W71 is the most distinctive residue of this site: a broad aromatic side chain on a helix of the target, in a neighborhood rich in arginine. The target is an HTH marR-type domain-containing protein from Betaproteobacteria, and the sequence shown may be one domain of it. Proteins of this family are typically DNA-binding transcription regulators.

Target sequence: MKRSSDPRLLRGLLSHRVLVLSNTLALAASRYYPRRFGVRLPEWRVIDALHAGRGISANQISQWLRTDKAWVGRSVERLIAAGYVRRRPDPEHGRRLLLSLTAKGERVHAVIAVAARRRHDNLLDALSEAEREALERALGKLQARAAAMLADSDLGFGKRR

The binder is a 78-residue minibinder. Its helix 3 supplies most of the interface. D43, E46 and D47 form salt bridges with the target's R40, and E46 also pairs with R74. E46, D47, Y50 and I51 all pack against W71. Farther along, E55 meets V20 and N23, L59 meets R11 and H16, and L62 meets L10. Helix 1 adds E4, paired with R31, and D12 and E15, both paired with R11.

Starting design: MELERLADAALDAIETGTAEEKREAMRRFRDYFEENKNGPDGDEVEDVFYISKPEIKALVELSGDEEAYRAFKEIVES

In silico complex, binder last:
């Protein structure tokens, strides 16, 4: 049972600890992917987002990744210059530009995805099978609760306190 | 790497530092990025900066310290 009297407990909150875990993994990835594949972390995230979705804009990518727009934009330009990503006019919205992977981009995605799976498996080796199962259940419950909290906040509850 | 250390120092200052200590730690973090982003390790420096910046922002916001938030906006986000 946690104690609530510590004035410095903000960094001890589970939500903050999850953020720090995610950031630590991102820092490790930012060293790994450039050295192994010549692809920087934000570039890999763009490649993976485009593999999962078809013909989306740079703004949609930055929203999906919850990532700084200028950092994503520079990553997209580097990926186009490297031949991994192409940009084409949206046939249904003539002013919008859609991004997709080239054949070269799909091939590099396949190679990096194997390594990403191995890194994921290596992280999970820190856990017993029981711990992995419990964590996945807990994360699912917390994600559902957080989504509900977001929806309530977005529905205009300012008049009720 | 040094930028990671400076990010950690900024986080520590937000938690326990005076207003001037917070401002100075944020300034050192931002200045290192600006001085090194075009150097031999610039790609890594840029990526570490953009990974660490949201963590610093989140801690400032959680702290409720409006002066620290203003300093973050002026020093790190400007």
């Amino acid at each position: 049972m946690k104690r609530s009297s510590d004035p410095r407990l903000l960094r001890g909150l589970l939500s903050h600890r999850v953020l720090v875990l995610s950031n630590t993994l991102a820092l490790a990835a930012s060293r790994y992917y450039p050295r192994r594949f010549g692809v920087r972390l934000p570039e890999w995230r763009v490649i993976d987002a485009l593999h999962a979705g078809r013909g989306i804009s740079a703004n949609q990518i930055s929203q999906w990744l919850r990532t700084d727009k200028a950092w994503v934009g520079r990553s997209v330009e580097r990926l186009i210059a490297a031949g991994y990503v192409r940009r084409r006019p949206d046939p249904e919205h003539g002013r919008r530009l859609l991004l997709s992977l080239t054949a070269k981009g799909e091939r590099v995605h396949a190679v990096i995805a194997v390594a990403a799976r191995r890194r994921h498996d290596n992280l999970l080796d820190a856990l017993s099978e029981a711990e992995r199962e419990a964590l996945e259940r807990a994360l699912g419950k917390l994600q559902a609760r957080a989504a509900a909290m977001l929806a309530d906040s977005d529905l205009g509850f300012g008049k009720r306190r | 790497m040094e930028l990671e250390r400076l990010a950690d120092a900024a986080l520590d200052a937000i938690e326990t530092g005076t207003a001037e200590e917070k401002r100075e730690a944020m300034r050192r973090f931002r200045d290192y990025f600006e001085e090194n982003k075009n150097g031999p390790d610039g790609d890594e420096v840029e990526d570490v900066f953009y990974i660490s910046k949201p963590e610093i922002k989140a801690l400032v916001e959680l702290s409720g310290d409006e002066e620290a938030y203003r300093a973050f906006k002026e020093i790190v986000e400007s």

All structures here are computed, and so is every change in binding: a structure prediction model judges each mutant's interface, and nothing is measured.

## I51Q and E55D

The first mutant changes I to Q at position 51 and E to D at position 55, both on helix 3. Together they are predicted to diminish binding severely, so neither is kept. I51 packs among N23, A26, L27 and W71, while E55 packs on V20 and hydrogen-bonds to N23. The model places neither replacement with confidence. A likely reason is that Q brings a polar group into a largely greasy pocket.

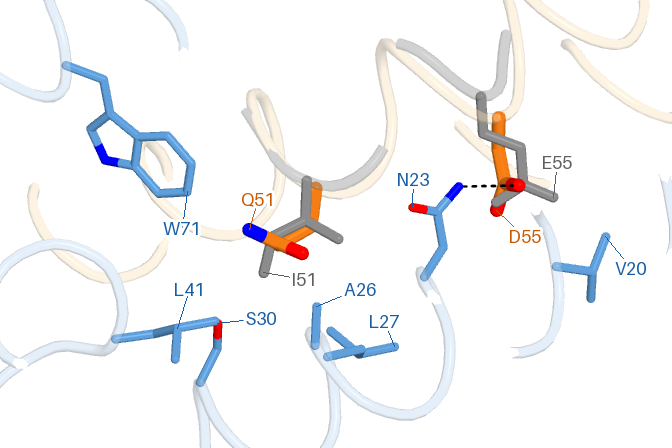
The changes I51Q and E55D, with the old side chains in gray, the new ones in orange and target residues V20, N23, A26, L27, S30, L41 and W71 in blue. Here and below, any dashes link polar atoms that lie close in one sampled model; only those that persist from model to model count as bonds in the text.

## T16E, E46Q and L62I

This mutant combines T to E at position 16 on helix 1 with E to Q at position 46 and L to I at position 62 on helix 3. The set is predicted to be deleterious, and the best design so far stands. E16 gains a salt bridge with R3, and I62 still packs on L10. Q46, however, keeps only R74, losing its salt bridges and its packing on W71. Q has no charge to pair with arginine, which probably matters here. D43 also exchanges R40 for R78, and Y50 loses its hydrogen bond to R74.

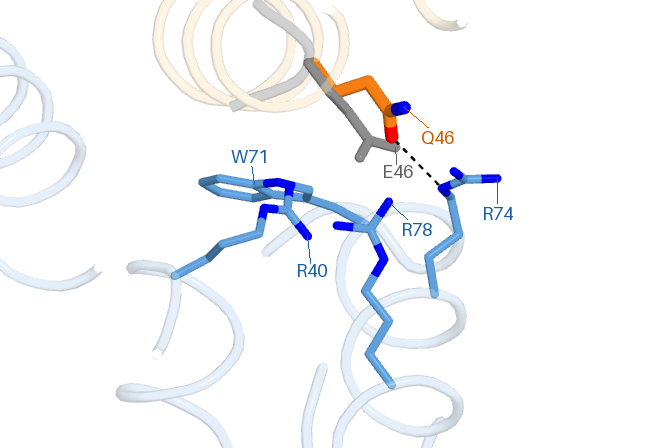
The change E46Q, shown with target residues R40, W71, R74 and R78.

## E15N and D47R

Here E becomes N at position 15 on helix 1, and D becomes R at position 47 on helix 3. The pair is predicted to diminish binding greatly and is dropped. E15 normally packs on and pairs with R11; D47 pairs with R40, packs on P42 and W71, and hydrogen-bonds to W71. Neither new side chain has a trustworthy position in the model. The simplest inference is charge: R47 would bring a positive group toward the positive R40.

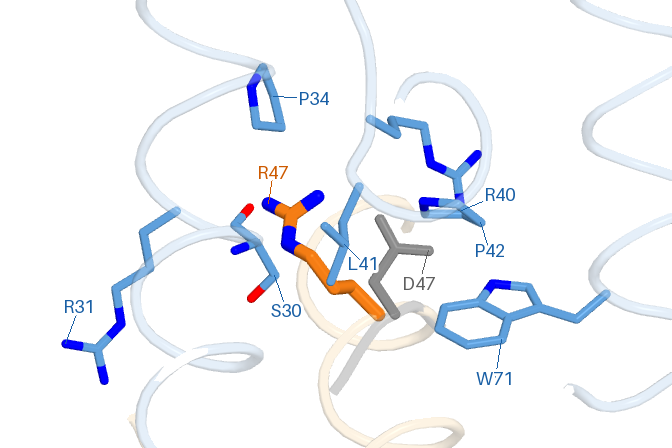
The change D47R, laid onto the earlier design's pose, with target residues S30, R31, P34, R40, L41, P42 and W71.

## Y50V and L62F

Two helix 3 residues change: Y to V at position 50 and L to F at position 62. Binding is predicted to be diminished, and both changes are set aside. Y50 packs on D68 and W71 and hydrogen-bonds to R74; V50 retains only W71. F62 holds L10 and adds L13, yet elsewhere K53 loses its salt bridge with D68 and L59 its packing on R11. V, small and without a hydroxyl, plausibly cannot replace what Y does.

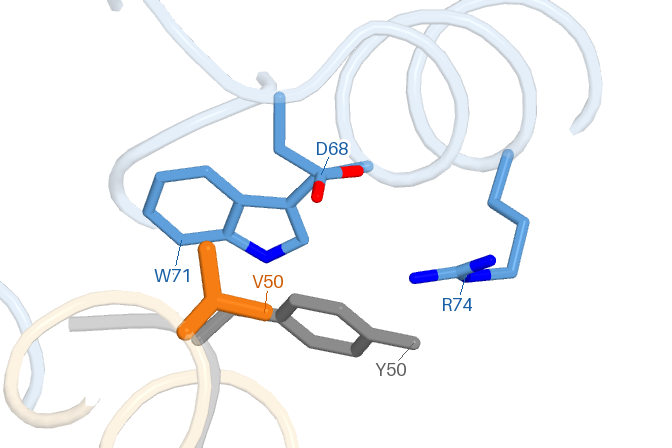
The change Y50V, shown with target residues D68, W71 and R74.

## E44L, V48I and A58H

Three helix 3 positions change at once: E to L at 44, V to I at 48 and A to H at 58. This mutant is predicted to boost binding, and all three changes are carried forward. E44 makes only slight contact with R31, whereas L44 packs on S30. I48 keeps V48's place against L27. H58 gains most, packing on S15, H16 and L19 and hydrogen-bonding to H16, where A58 only grazes L19. The larger, polar ring of H58 may well help, though the three changes are not tested apart.

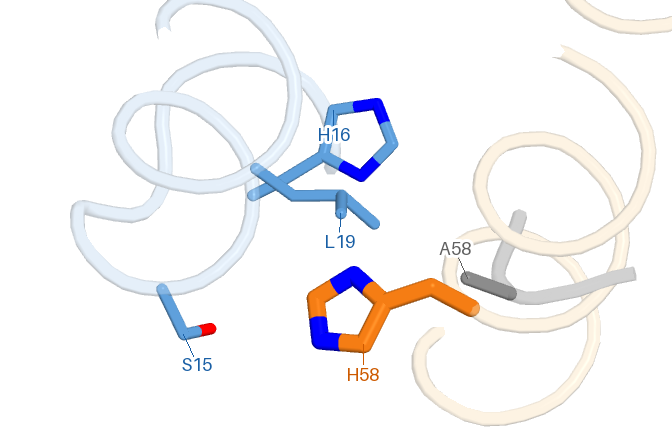
The change A58H, shown with target residues S15, H16 and L19.

## L44T and I48W

Now L gives way to T at position 44, and I to W at position 48. The result is predicted to be deleterious, so L44 and I48 remain. T44 makes no lasting contact, where L44 packs on S30. W48 actually gains, holding L27 while adding R31 and a hydrogen bond to S30. But E4 loses its salt bridge with R31. One possible reading is that the bulk of W48 disturbs that neighboring charge pair.

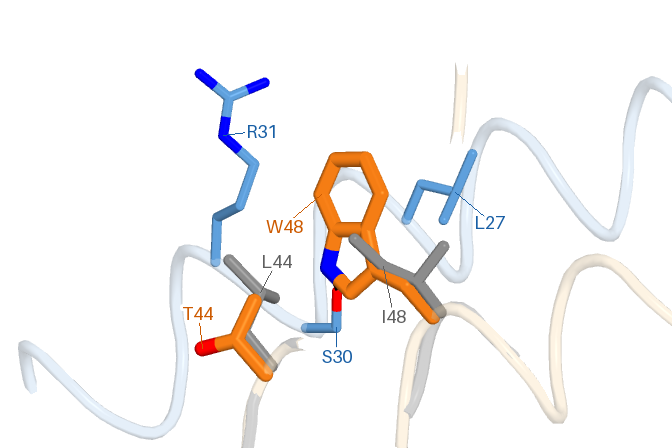
The changes I48W and L44T, shown with target residues L27, S30 and R31.

## D47N and H58E

D to N at position 47 is paired with H to E at position 58. Predicted binding drops sharply, and the best design so far is unchanged. D47 offers R40 a salt bridge and also engages P42 and W71; H58 sits among S15, H16 and L19. The model is unsure where either replacement goes, so the contacts cannot be followed. N is close to D in size but uncharged, which suggests that the charge at 47 counts.

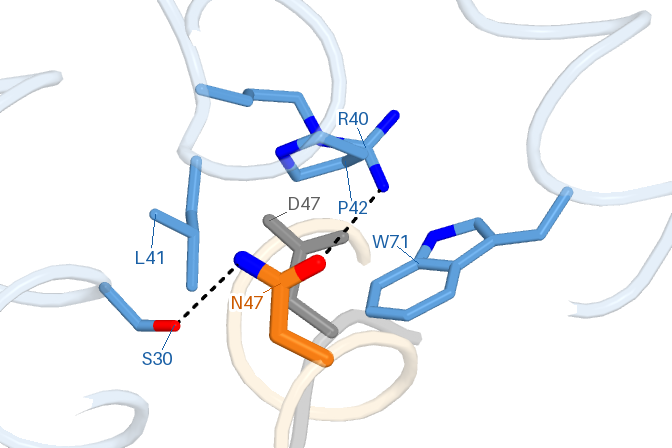
The change D47N, shown with target residues S30, R40, L41, P42 and W71.

## L11K and P54S

This mutant takes L to K at position 11 on helix 1 and P to S at position 54 on helix 3. It is predicted to be beneficial, and both changes join the best design so far. The binder's L11 packs on the target's R11; K11 touches R11, H16 and V20 only lightly. S54 hydrogen-bonds to N23, where P54 merely brushes L19. E55 also gains packing on L19 and L44 on R31, while L62 loses H16. The new polar contact at N23 is a plausible contributor, but neither change is isolated.

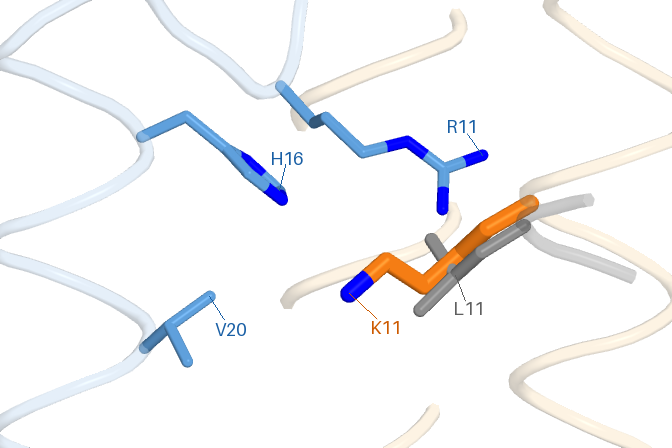
The change L11K, shown with target residues R11, H16 and V20.

## D43R and E46I

At the arginine-rich end of helix 3, D becomes R at position 43 and E becomes I at position 46. Together they are predicted to be strongly deleterious, and both are discarded. R43 still packs on R40 and keeps its backbone hydrogen bond there, but the salt bridge is gone. E46, by now paired with R40, R74 and R78 and packed on W71, gives way to an I46 that makes only faint contact. Losing two acids beside several arginines is the likely cause.

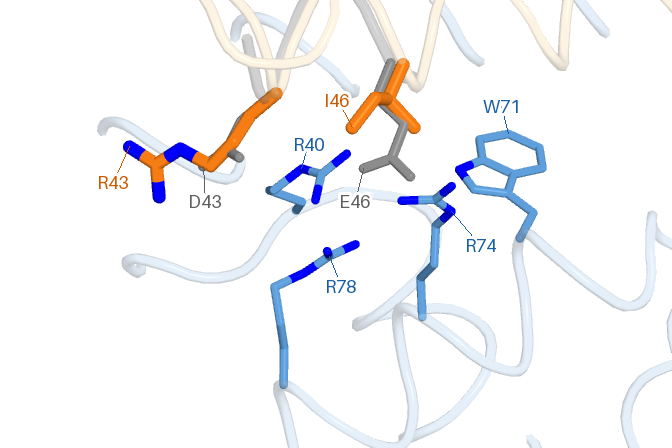
The changes E46I and D43R, shown with target residues R40, W71, R74 and R78.

## S52R and E61I

S to R at position 52 comes with E to I at position 61, both on helix 3. The pair is predicted to be neutral and is not carried forward. Neither S52 nor E61 has a steady partner on the target. R52 just reaches L27, and I61 finds nothing, which fits a result close to no change.

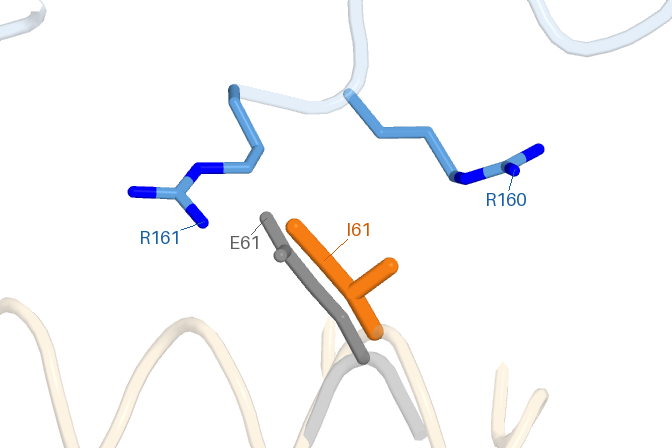
The change E61I, shown with target residues R160 and R161.

## L3I and S52R

S to R at position 52 returns, this time with L to I at position 3 on helix 1. This combination is predicted to boost binding, and both changes are kept. Here R52 packs on L27, more firmly than in the previous mutant. Position 3 has no steady target contact before or after. The long side chain of R52 may help by covering L27, but the same change is neutral in other company, so its own share is uncertain.

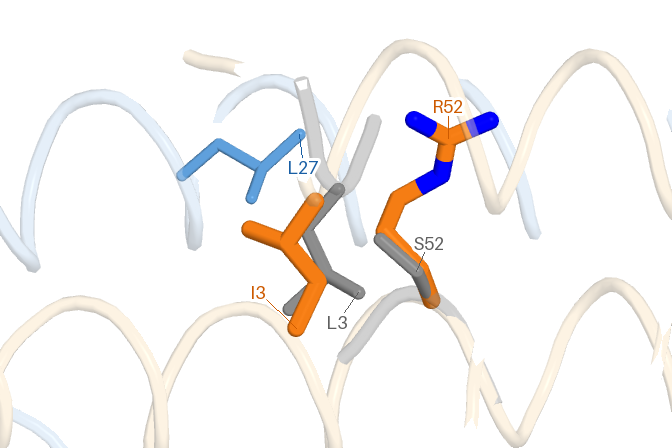
The changes S52R and L3I, shown with target residue L27.

## I48L and E55R

I to L at position 48 is joined by E to R at position 55. Binding is predicted to be greatly diminished, and the best design so far keeps I48 and E55. Oddly, L48 still packs on L27, and R55 retains E55's packing on L19, V20 and N23 and its hydrogen bond to N23. The losses lie elsewhere: K11 gives up its hydrogen bonds to R11 and H16, and L44 its packing on R31. The contacts at the changed positions do not explain so large a fall.

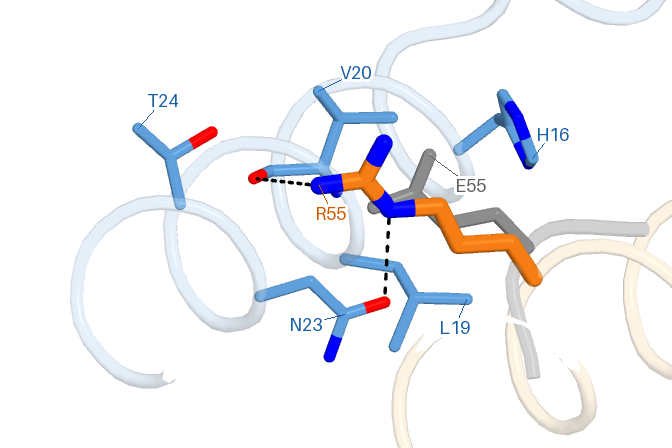
The change E55R, shown with target residues H16, L19, V20, N23 and T24.

## E46D, Y50R and L59F

Three changes fall on helix 3: E to D at position 46, Y to R at position 50 and L to F at position 59. The mutant is predicted to be severely deleterious, and none is retained. D46 still pairs with R40 and R74 but loses R78 and W71. R50 gains a salt bridge with D68 and stays on W71, yet it now sits near R74, a like charge that probably repels it. F59 keeps all of L59's partners, L10, R11 and H16.

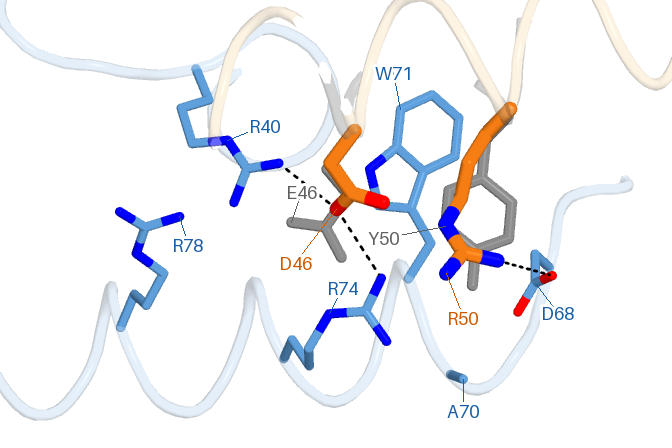
The changes Y50R and E46D, shown with target residues R40, D68, A70, W71, R74 and R78.

## Y50D and L62W

Y to D at position 50 accompanies L to W at position 62. A large loss of binding is predicted, and both changes are rejected. D50 barely meets W71 and loses D68 and R74. W62 holds L13 but no longer L10. E46 and D47 also lose their packing on W71. D has no aromatic ring to offer W71, a plausible part of the problem.

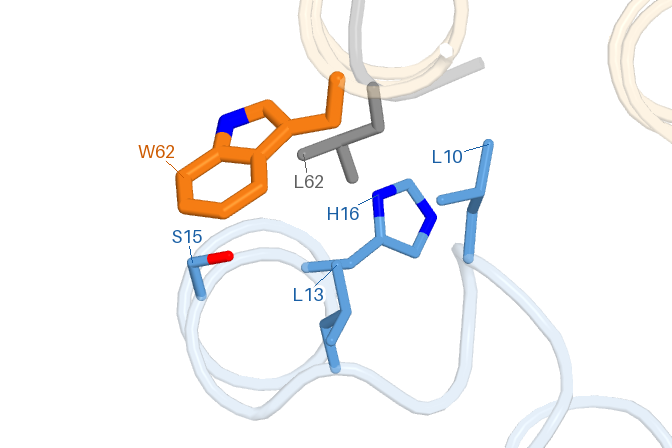
The change L62W, shown with target residues L10, L13, S15 and H16.

## D43Y, D47E and L62M

D to Y at position 43, D to E at position 47 and L to M at position 62 are made together. They are predicted to diminish binding, and the best design so far holds. Y43 packs on P34 and R40 without a salt bridge. E47 stays on P42 and W71 and gains a hydrogen bond to S30, but loses R40. M62 trades L13 for H16. E46 loses its pairing with R40 and R78 as well. The weakened charge pairing around R40 is the likeliest reason.

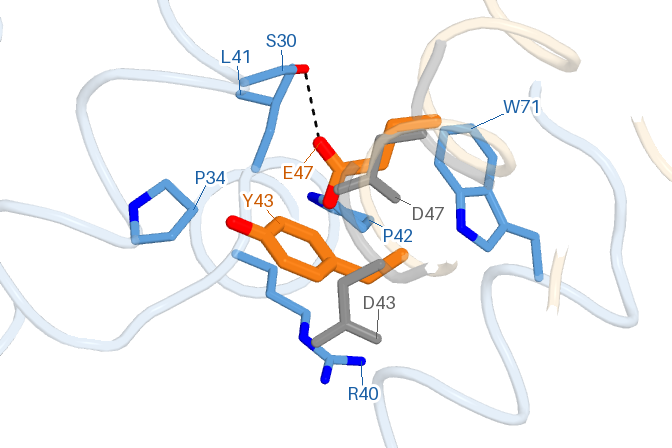
The changes D47E and D43Y, shown with target residues S30, P34, R40, L41, P42 and W71.

## E15Q and I48D

E to Q at position 15 on helix 1 is combined with I to D at position 48 on helix 3. The pair is predicted to be deleterious and goes no further. E15 packs on P7, R8 and R11 and pairs with R11; Q15 packs only on L10. D48 stays on L27 and gains a salt bridge with R31, but E4 loses its own. Uncharged Q cannot pair with R11, which may account for part of the drop.

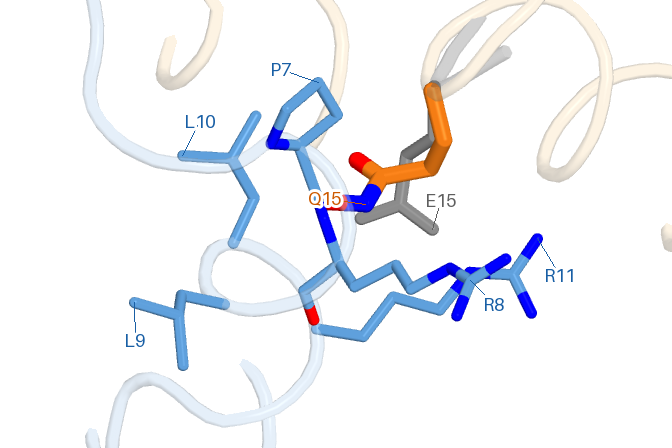
The change E15Q, shown with target residues P7, R8, L9, L10 and R11.

## D12M, L44R and D47E

This mutant joins D to M at position 12 on helix 1 with L to R at position 44 and D to E at position 47 on helix 3. Binding is predicted to fall steeply, and no change is adopted. M12 loses the salt bridge with R11 and hardly touches it. R44 packs on R31 but loses S30, and E4 no longer pairs with R31. E47 keeps W71 alone, without R40 or P42. Repulsion between R44 and R31 is one likely cost.

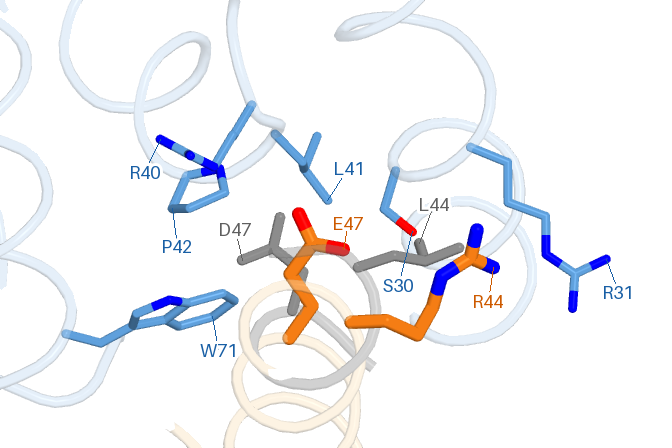
The changes D47E and L44R, shown with target residues S30, R31, R40, L41, P42 and W71.

## D47G and L62E

D to G at position 47 goes with L to E at position 62. The two are predicted to be highly deleterious, and the best design so far keeps D47 and L62. G47 only grazes W71, losing R40 and P42. E62 still packs on L13 but not on L10. E46 also loses its salt bridge with R40. With no side chain, G has nothing to pair with R40, a sufficient reason to expect some loss.

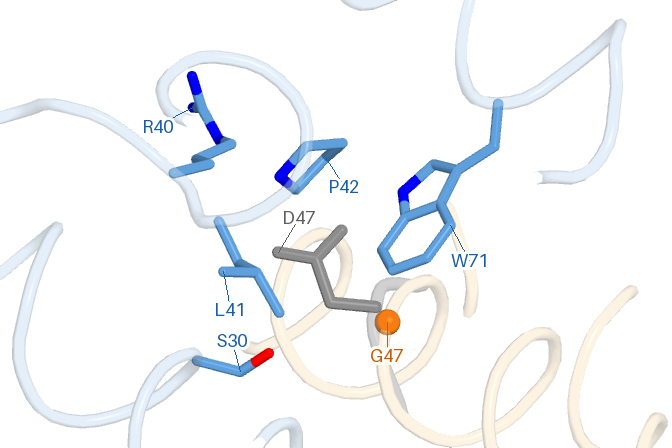
The change D47G, shown with target residues S30, R40, L41, P42 and W71.

## I51Y, S54Q and H58Q

I to Y at position 51, S to Q at position 54 and H to Q at position 58 all lie on helix 3. They are predicted to diminish binding severely, and all are left out. Y51 stays on N23, A26 and L27 but loses W71. Q54 loses the hydrogen bond to N23, while Q58 keeps H16 and L19 but not S15. Y51 is larger than I51 and may fit the pocket poorly.

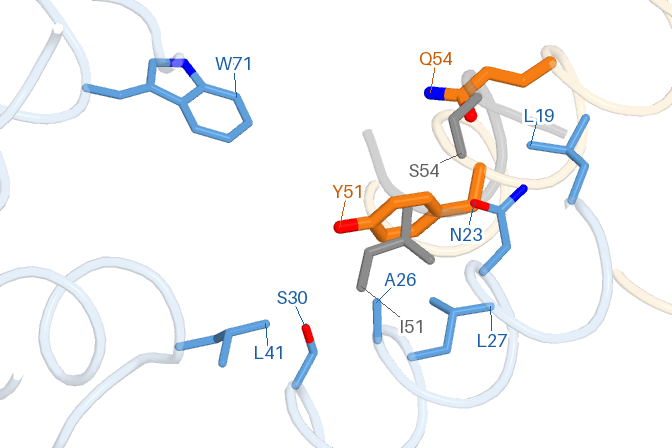
The changes I51Y and S54Q, shown with target residues L19, N23, A26, L27, S30, L41 and W71.

## The best design overall

The best design is the one reached with L3I and S52R, which also carries E44L, V48I, A58H, L11K and P54S. It is predicted to bind far better than the starting design. Whether it truly binds is unknown.

Final design: MEIERLADAAKDAIETGTAEEKREAMRRFRDYFEENKNGPDGDLVEDIFYIRKSEIKHLVELSGDEEAYRAFKEIVES

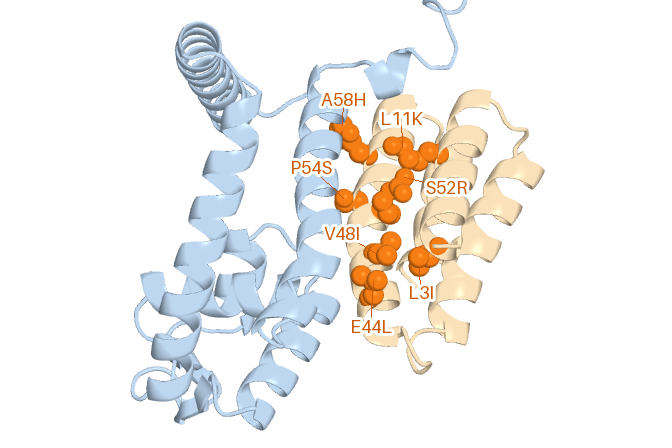
The whole final complex, with the target in pale blue, the binder in pale orange and the side chains that differ from the start as orange spheres.

## What this target wants from a binder

The predictions favor acids facing the arginines. D43, E46 and D47 serve R40, with E46 reaching R74 and R78; on helix 1, D12 and E15 serve R11, and E4 serves R31. Every replacement tried at 43, 46, 47, 12 or 15 is predicted to lose, even E for D at 47, though always alongside other changes.

Beside W71, they favor Y at 50, which also reaches R74, and I at 51, which fills the pocket of N23, A26 and L27. Neighboring positions suit greasy side chains of moderate size: L at 44, I at 48, L at 59 and L at 62. Five substitutes at 62 all appear in losing mutants, some with their contacts largely intact, so that preference is firmer than its explanation.

Around N23 and H16, polar groups that also pack do well: S at 54, E at 55 and H at 58. R at 52 and K at 11 appear in the best design, so positive charge is not barred everywhere, but the benefit of each is unproven alone.

What to avoid is positive charge at 43, 44, 47 or 50, near the target's arginines, and loss of the acids that pair with them. A new contact is no guarantee either: several losing mutants gain one while losing others nearby.